The target is DNA polymerase III subunit gamma/tau from Actinomycetes.

Target sequence: MDNLEAPTPQTSGSDLTLDAIKAEWNQLLDQLESRSRTLWLIFFDARLASFDGEVLKLDFRDADKFSTSHDFAFVRDQSKLAILEEIALSIYKVPIKIEVLEFNK

Starting nanobody, numbered sequentially along the chain: QVQLQESGGGLVQPGGSLRLSCAASGSISSFNYTGWYRQPPGKQREWVATIYRRGFIIYADSVKGRFAISRDNAKNTVYLQMNDLKPEDTAVYYCNAADLWGESWGQGTQVTVSS

All structures and outcomes here are computed predictions, with no affinity measured.

## Candidate 1

How is predicted binding affected by Ala98Arg and Leu100Trp in the binder's CDR3?

Positively, and both substitutions enter the working design. Trp100 keeps leucine's packing against target Lys22, Trp25 and Leu48, reaches Asn26 and Leu29, and adds hydrogen bonds to Lys22 and Asn26. Ala98 only grazes the target, whereas Arg98 forms a salt bridge with its Asp62, though close to its positive Arg47 and Lys65. Binder Glu103 loses its bridge to Lys65. The larger ring plausibly fills the site better, but neither substitution is tested alone.

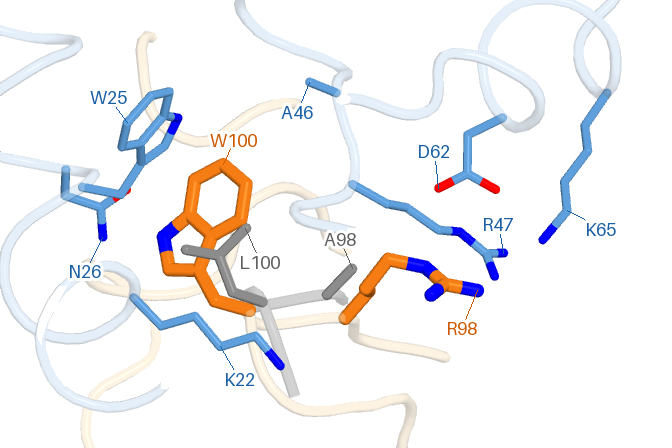
Leu100Trp and Ala98Arg near target Trp25, Asn26 and Asp62, with old side chains gray, new ones orange and target residues blue. The close-ups each come from a single predicted structure, whose polar contacts are dashed; the description keeps to bonds found in a majority of the models.

## Candidate 2

Do Asn32Gln in CDR1, with Phe56Leu and Ile58Phe in CDR2, help, hurt or leave predicted binding unchanged?

They help greatly, and all three are kept. Asn32 has no stable contact, while the longer Gln32 hydrogen-bonds to the target backbone at Phe44 and Ala46. Leu56 and Phe58 retain their predecessors' packing, on target Trp40 and on Phe66 and Thr68 respectively, and both add Phe44. Better coverage of this aromatic patch may outweigh the loss of Arg98's salt bridge and a hydrogen bond from binder Arg53.

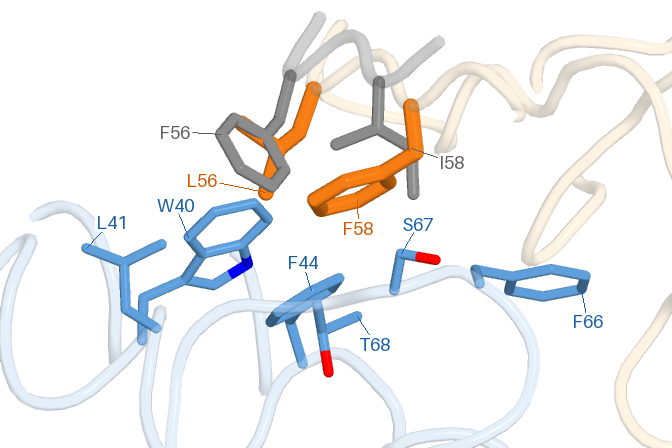
Phe56Leu and Ile58Phe beside target Trp40, Phe44, Phe66 and Thr68.

## Candidate 3

Does Tyr52Arg in CDR2 improve predicted binding, or is it a liability?

It's a major liability. Tyr52 rests against target Phe44, Asp45 and Phe66, and with arginine the binder has no reliable predicted placement. A flexible, charged chain is probably a poor substitute for a ring among phenylalanines.

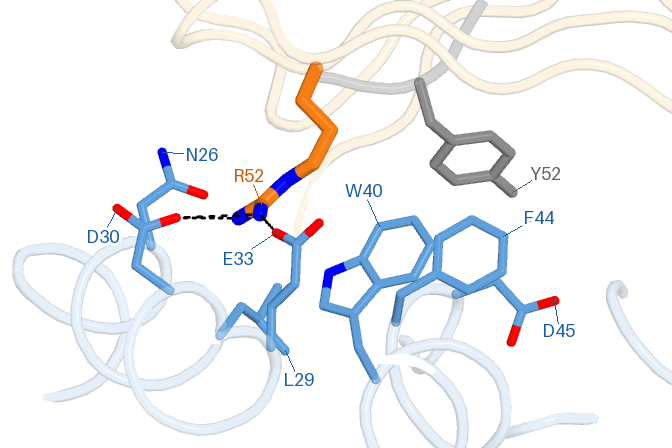
Tyr52Arg with target Trp40, Phe44 and Asp45.

## Candidate 4

True or false: a variant with Tyr33Thr, Thr50Ile and Tyr52Arg is predicted to bind about as well as the working design?

False; it fares far worse. All three original residues touch target Phe66, and the variant cannot be positioned with confidence. Tyr52Arg does comparable harm alone, so little can be concluded about the other two.

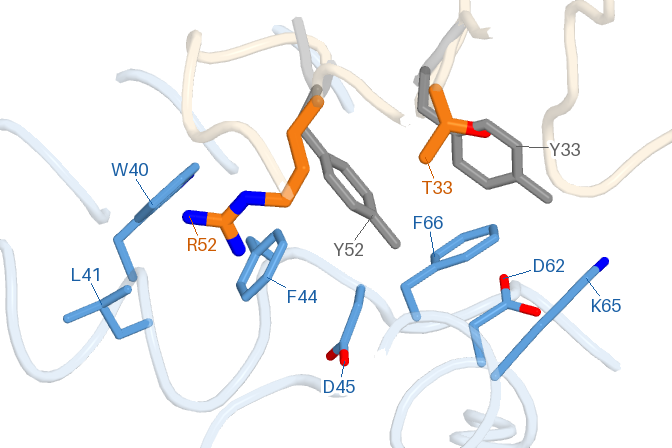
Tyr52Arg and Tyr33Thr laid onto the earlier design's pose, near target Phe44, Asp45 and Phe66.

## Candidate 5

What do Tyr33His and Phe58Asp do to predicted binding?

They weaken it sharply. Both original rings lean on target Phe66, and Phe58 also meets Phe44 and Thr68. No dependable complex emerges, perhaps because smaller, more polar side chains cover this hydrophobic surface poorly.

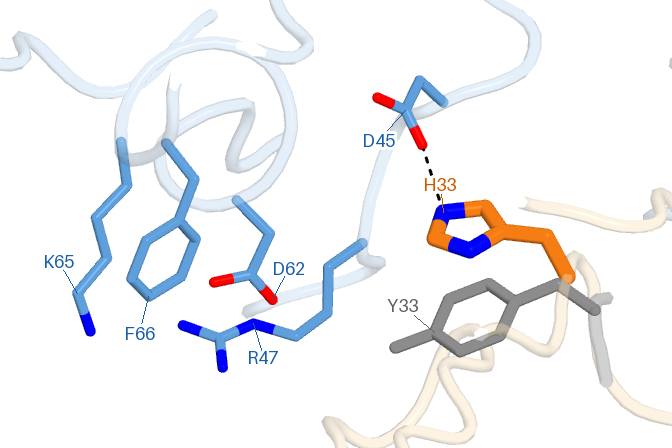
Tyr33His near target Arg47, Lys65 and Phe66.

## Candidate 6

Is Glu103Asp in CDR3 helpful, harmful or neutral for predicted binding?

Helpful, and it joins the working design. Glu103 forms a salt bridge with target Arg47, whereas the shorter Asp103 has no lasting target contact. Losing that bridge does not explain the gain. In the updated model, binder Tyr33 hydrogen-bonds to Arg47, and Phe58 sits against target Phe44 and His70.

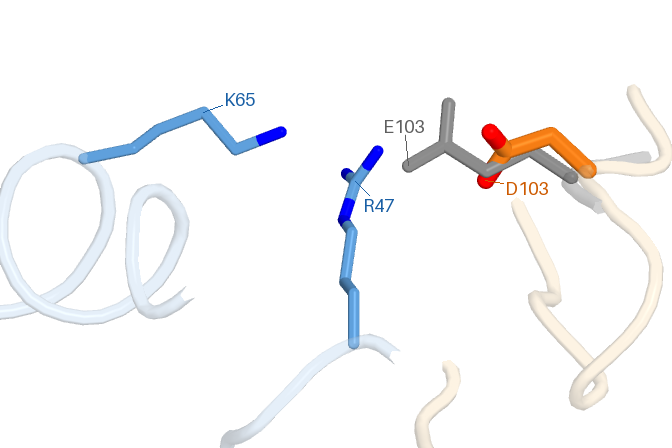
Glu103Asp with target Arg47 and Lys65.

## Candidate 7

Is Tyr33Phe in CDR1 an improvement or a liability for predicted binding?

It's a liability. Phenylalanine preserves the packing on target Phe66 but lacks the hydroxyl that bonds to target Arg47. Since that group is the only chemical difference, the hydrogen bond probably matters.

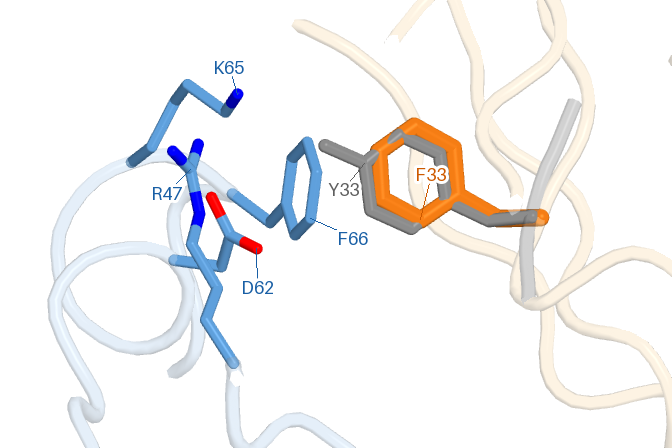
Tyr33Phe beside target Arg47 and Phe66.

## Candidate 8

With Tyr52Asp, Arg53Asn and Phe58Trp, predicted binding stays about the same. True or false?

False; it drops steeply, and the binding position becomes uncertain. These CDR2 substitutions remove a ring from target Phe44 and Phe66, take away the charge paired with target Asp30, and enlarge the ring beside target His70. Any of them could contribute.

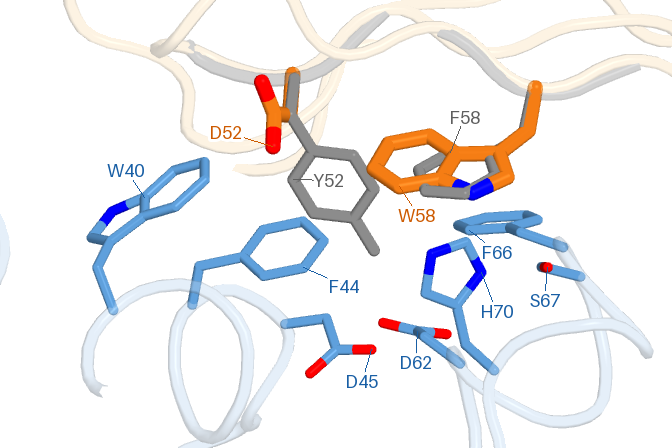
Phe58Trp and Tyr52Asp laid onto the earlier design's pose, near target Phe44, Asp45, Phe66 and His70.

## Candidate 9

How does predicted binding respond to Tyr52His alone?

Very negatively, with no trustworthy model of the complex. Histidine is aromatic, but it is smaller and more polar than tyrosine and may be unable to span target Phe44, Asp45 and Phe66.

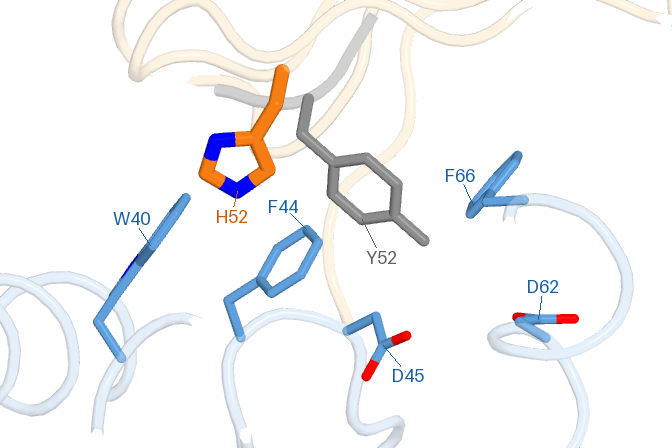
Tyr52His among target Phe44, Asp45 and Phe66.

## Candidate 10

How do Thr50Gln, Arg53Gln and Arg54Val rate for predicted binding: helpful, harmful or neutral?

Very harmful. Thr50 touches target Phe66, both arginines pair with target Asp30, and Arg54 also reaches Glu33 and Trp40. The variant finds no convincing placement. Stripping both positive charges from CDR2 opposite an acidic helix is a likely cause, though Gln50 may contribute.

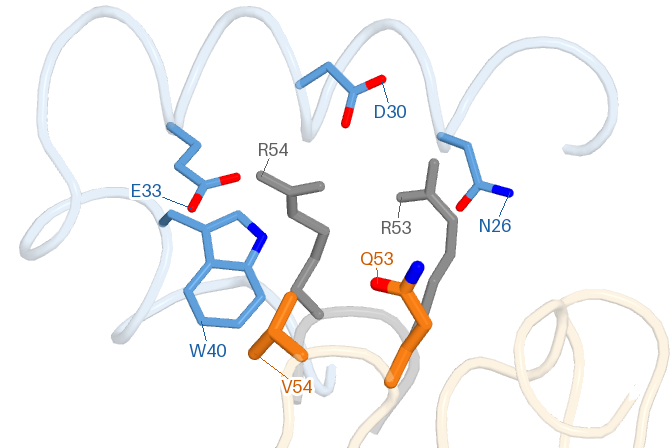
Arg54Val and Arg53Gln with target Asn26, Asp30, Glu33 and Trp40.

## Candidate 11

Do Phe31Ile and Tyr33Phe in CDR1 improve predicted binding, or set it back?

They set it far back. Phe31 has no consistent target contact, and Ile31 just brushes target Asn26. Phe33 again loses the Arg47 bond, while binder Tyr52 shifts from target Asp45 and Phe66 toward Trp40. The drop exceeds that of Tyr33Phe alone, so Phe31 may support the loop's shape.

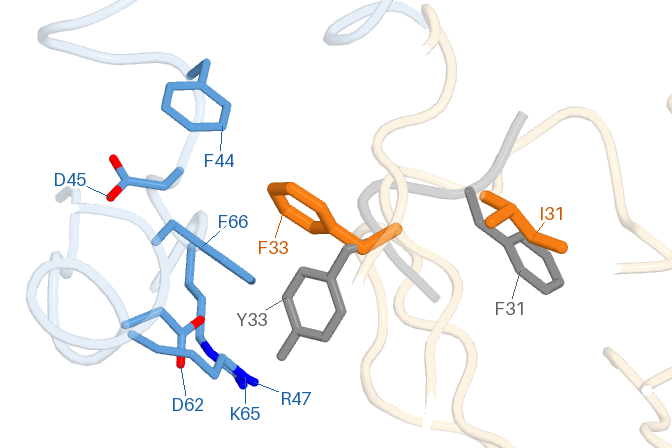
Tyr33Phe and Phe31Ile with target Phe44, Asp45, Arg47 and Phe66.

## Candidate 12

Is it true that Tyr33His, Arg53Thr and Phe58Asp leave predicted binding about equal to the working design's?

No; it is much worse, and the pose is unresolved. The variant replaces two rings that cover target Phe44 and Phe66, along with an arginine paired with target Asp30. Tyr33His and Phe58Asp also fare badly in candidate 5, so the share due to Thr53 is unclear.

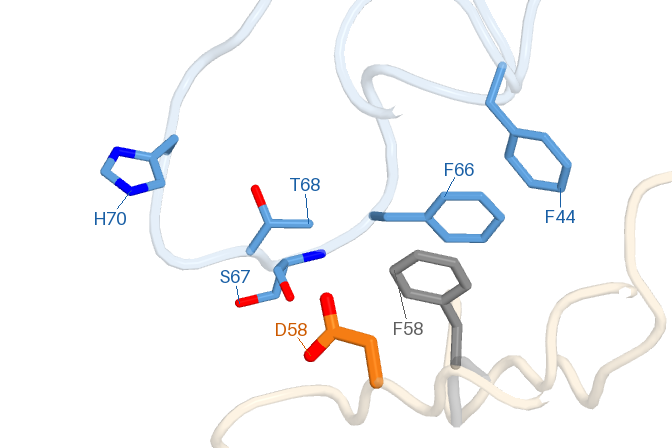
Phe58Asp near target Phe44, Phe66 and His70.

## Candidate 13

How is predicted binding affected by Phe31Leu, Tyr52His and Trp100Leu?

Very negatively. Leu31 only skims target Asn26. His52 keeps target Phe44 and gains Trp40 but loses Asp45 and Phe66, while Leu100 gives up tryptophan's contacts with target Asn26 and Leu29. Hydrogen bonds from binder Gln32 and Tyr33 also disappear, although Arg98 regains its salt bridge. Tyr52His alone could account for a decline this large.

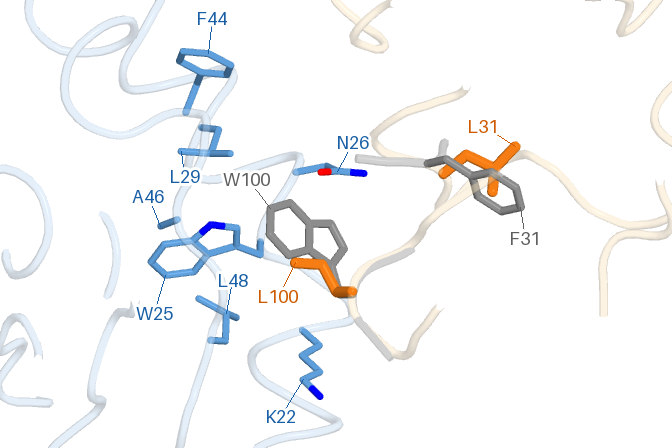
Trp100Leu and Phe31Leu with target Lys22, Trp25, Asn26, Leu29 and Leu48.

## Candidate 14

Do Tyr52Arg and Leu56Gly help, hurt or make no difference to predicted binding?

They hurt badly, leaving no credible docked structure. Glycine has no side chain to lay against target Trp40 and Phe44 as Leu56 does, but its cost cannot be separated from the known damage of Tyr52Arg.

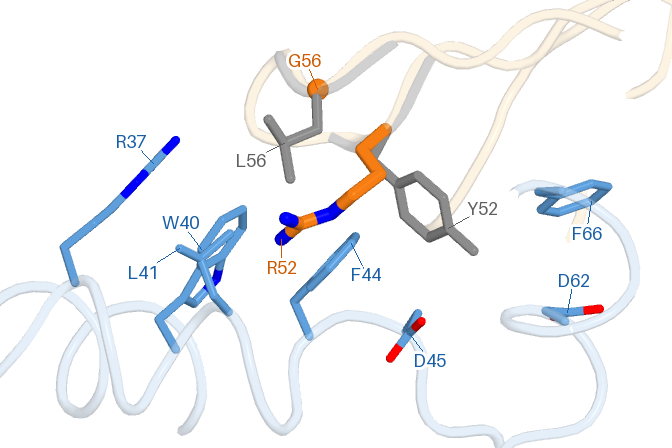
Tyr52Arg and Leu56Gly laid onto the earlier design's pose, near target Trp40, Phe44 and Phe66.

## Candidate 15

Are Gln32Asp and Arg98Tyr an asset or a liability for predicted binding?

A liability. Asp32 loses glutamine's hydrogen bond to the target's Ala46 backbone and only grazes Leu29 and Phe44. Tyr98 keeps the packing on target Arg47 without bringing a like charge close to it. Any relief from repulsion seems insufficient, possibly because aspartate is shorter than glutamine and cannot donate a hydrogen bond.

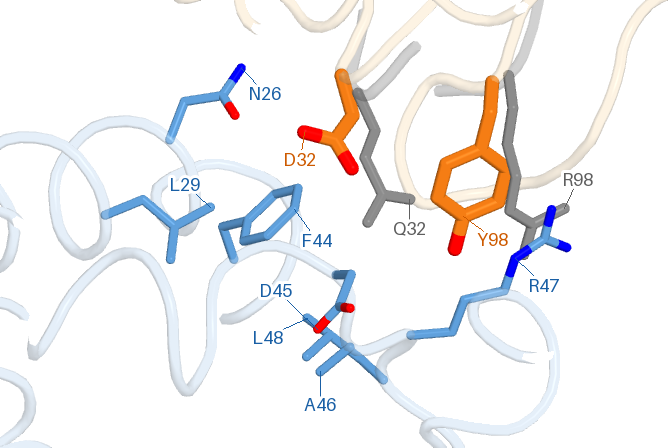
Gln32Asp and Arg98Tyr near target Leu29, Phe44, Ala46 and Arg47.

## Candidate 16

True or false: Tyr52Phe, Arg54Tyr and Leu56Ile give about the same predicted binding as the working design?

False; the variant is worse. Phe52 retains tyrosine's packing partners and adds target Trp40. Tyr54 trades salt bridges with target Asp30 and Glu33 for packing and a hydrogen bond, Ile56 loses target Phe44, and binder Tyr33 loses its Arg47 bond. The complex still forms in the model, suggesting that phenylalanine preserves much of the fit at 52.

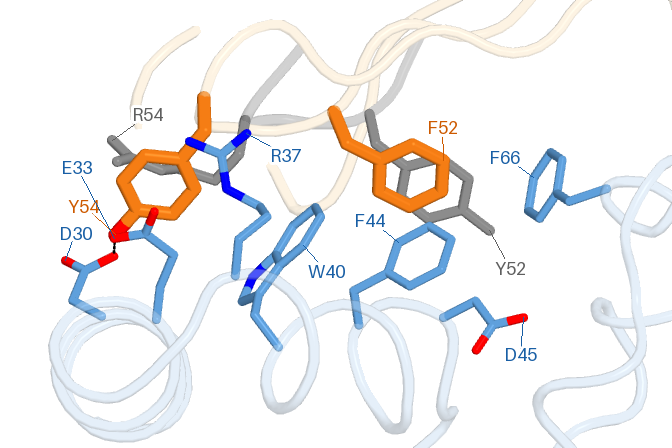
Tyr52Phe and Arg54Tyr with target Asp30, Glu33, Trp40, Phe44 and Phe66.

## Candidate 17

What effect does Arg53Ser have on predicted binding?

A strongly negative one. Arg53 lies against target Asn26 and forms a salt bridge with Asp30, whereas serine scarcely reaches Asn26. Binder Gln32 gains a hydrogen bond to the target's Phe44 backbone, but arginine's length and charge appear to count for much more.

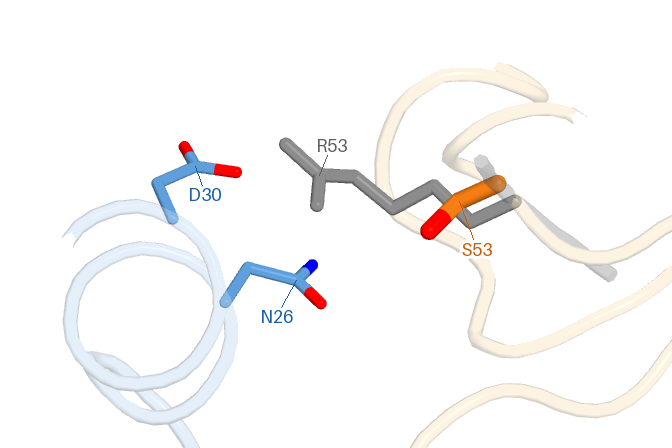
Arg53Ser opposite target Asn26 and Asp30.

## Candidate 18

Are Phe58Tyr and Arg98Ser good, bad or neutral for predicted binding?

Very bad. Tyr58 adds a hydroxyl to the ring beside target Phe44 and His70, and Ser98 removes most of the side chain that rests on target Arg47. Without a reliable structure for the variant, the contacts cannot show which matters more.

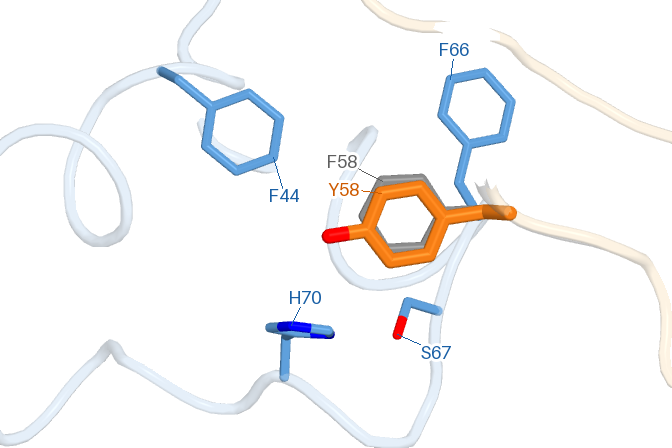
Phe58Tyr laid onto the earlier design's pose, near target Phe44, Phe66 and His70.

## The resulting design

Candidate 6 is the best overall, with a confidently modelled interface and far better predicted binding than the start. It carries Asn32Gln, Phe56Leu, Ile58Phe, Ala98Arg, Leu100Trp and Glu103Asp.

Final sequence: QVQLQESGGGLVQPGGSLRLSCAASGSISSFQYTGWYRQPPGKQREWVATIYRRGLIFYADSVKGRFAISRDNAKNTVYLQMNDLKPEDTAVYYCNARDWWGDSWGQGTQVTVSS

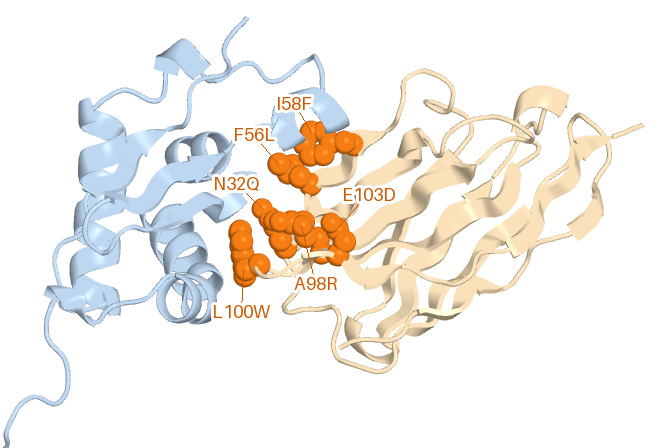
The whole final complex, with the target pale blue, the binder pale orange and side chains that differ from the start as orange spheres.

## What does this target want from a binder?

The predictions favor ring-rich, hydrophobic cover for target Trp40, Phe44 and Phe66, supplied by binder Tyr33, Tyr52, Leu56 and Phe58, with support from Trp47 and Thr50. They favor positive charge opposite target Asp30 and Glu33, from binder Arg53 and Arg54. Single substitutions give the clearest evidence for a large ring at 52, a long basic side chain at 53 and tyrosine's hydroxyl at 33, facing target Arg47.

In CDR3, the favored design sets Trp100 and Trp101 against the target helix running from Asp19 to Leu29, and has aspartate at 103 despite the lost salt bridge. Glutamine at binder position 32 reaches the target backbone. The support for Gln32, Arg54, Leu56, Phe58, Arg98 and Trp100 comes only from combined substitutions, and Trp101 is never varied.

The predictions argue against arginine or histidine at 52, serine at 53 and phenylalanine at 33. Less directly, they discourage putting charge on the aromatic patch, neutralizing Arg54 or replacing Phe31.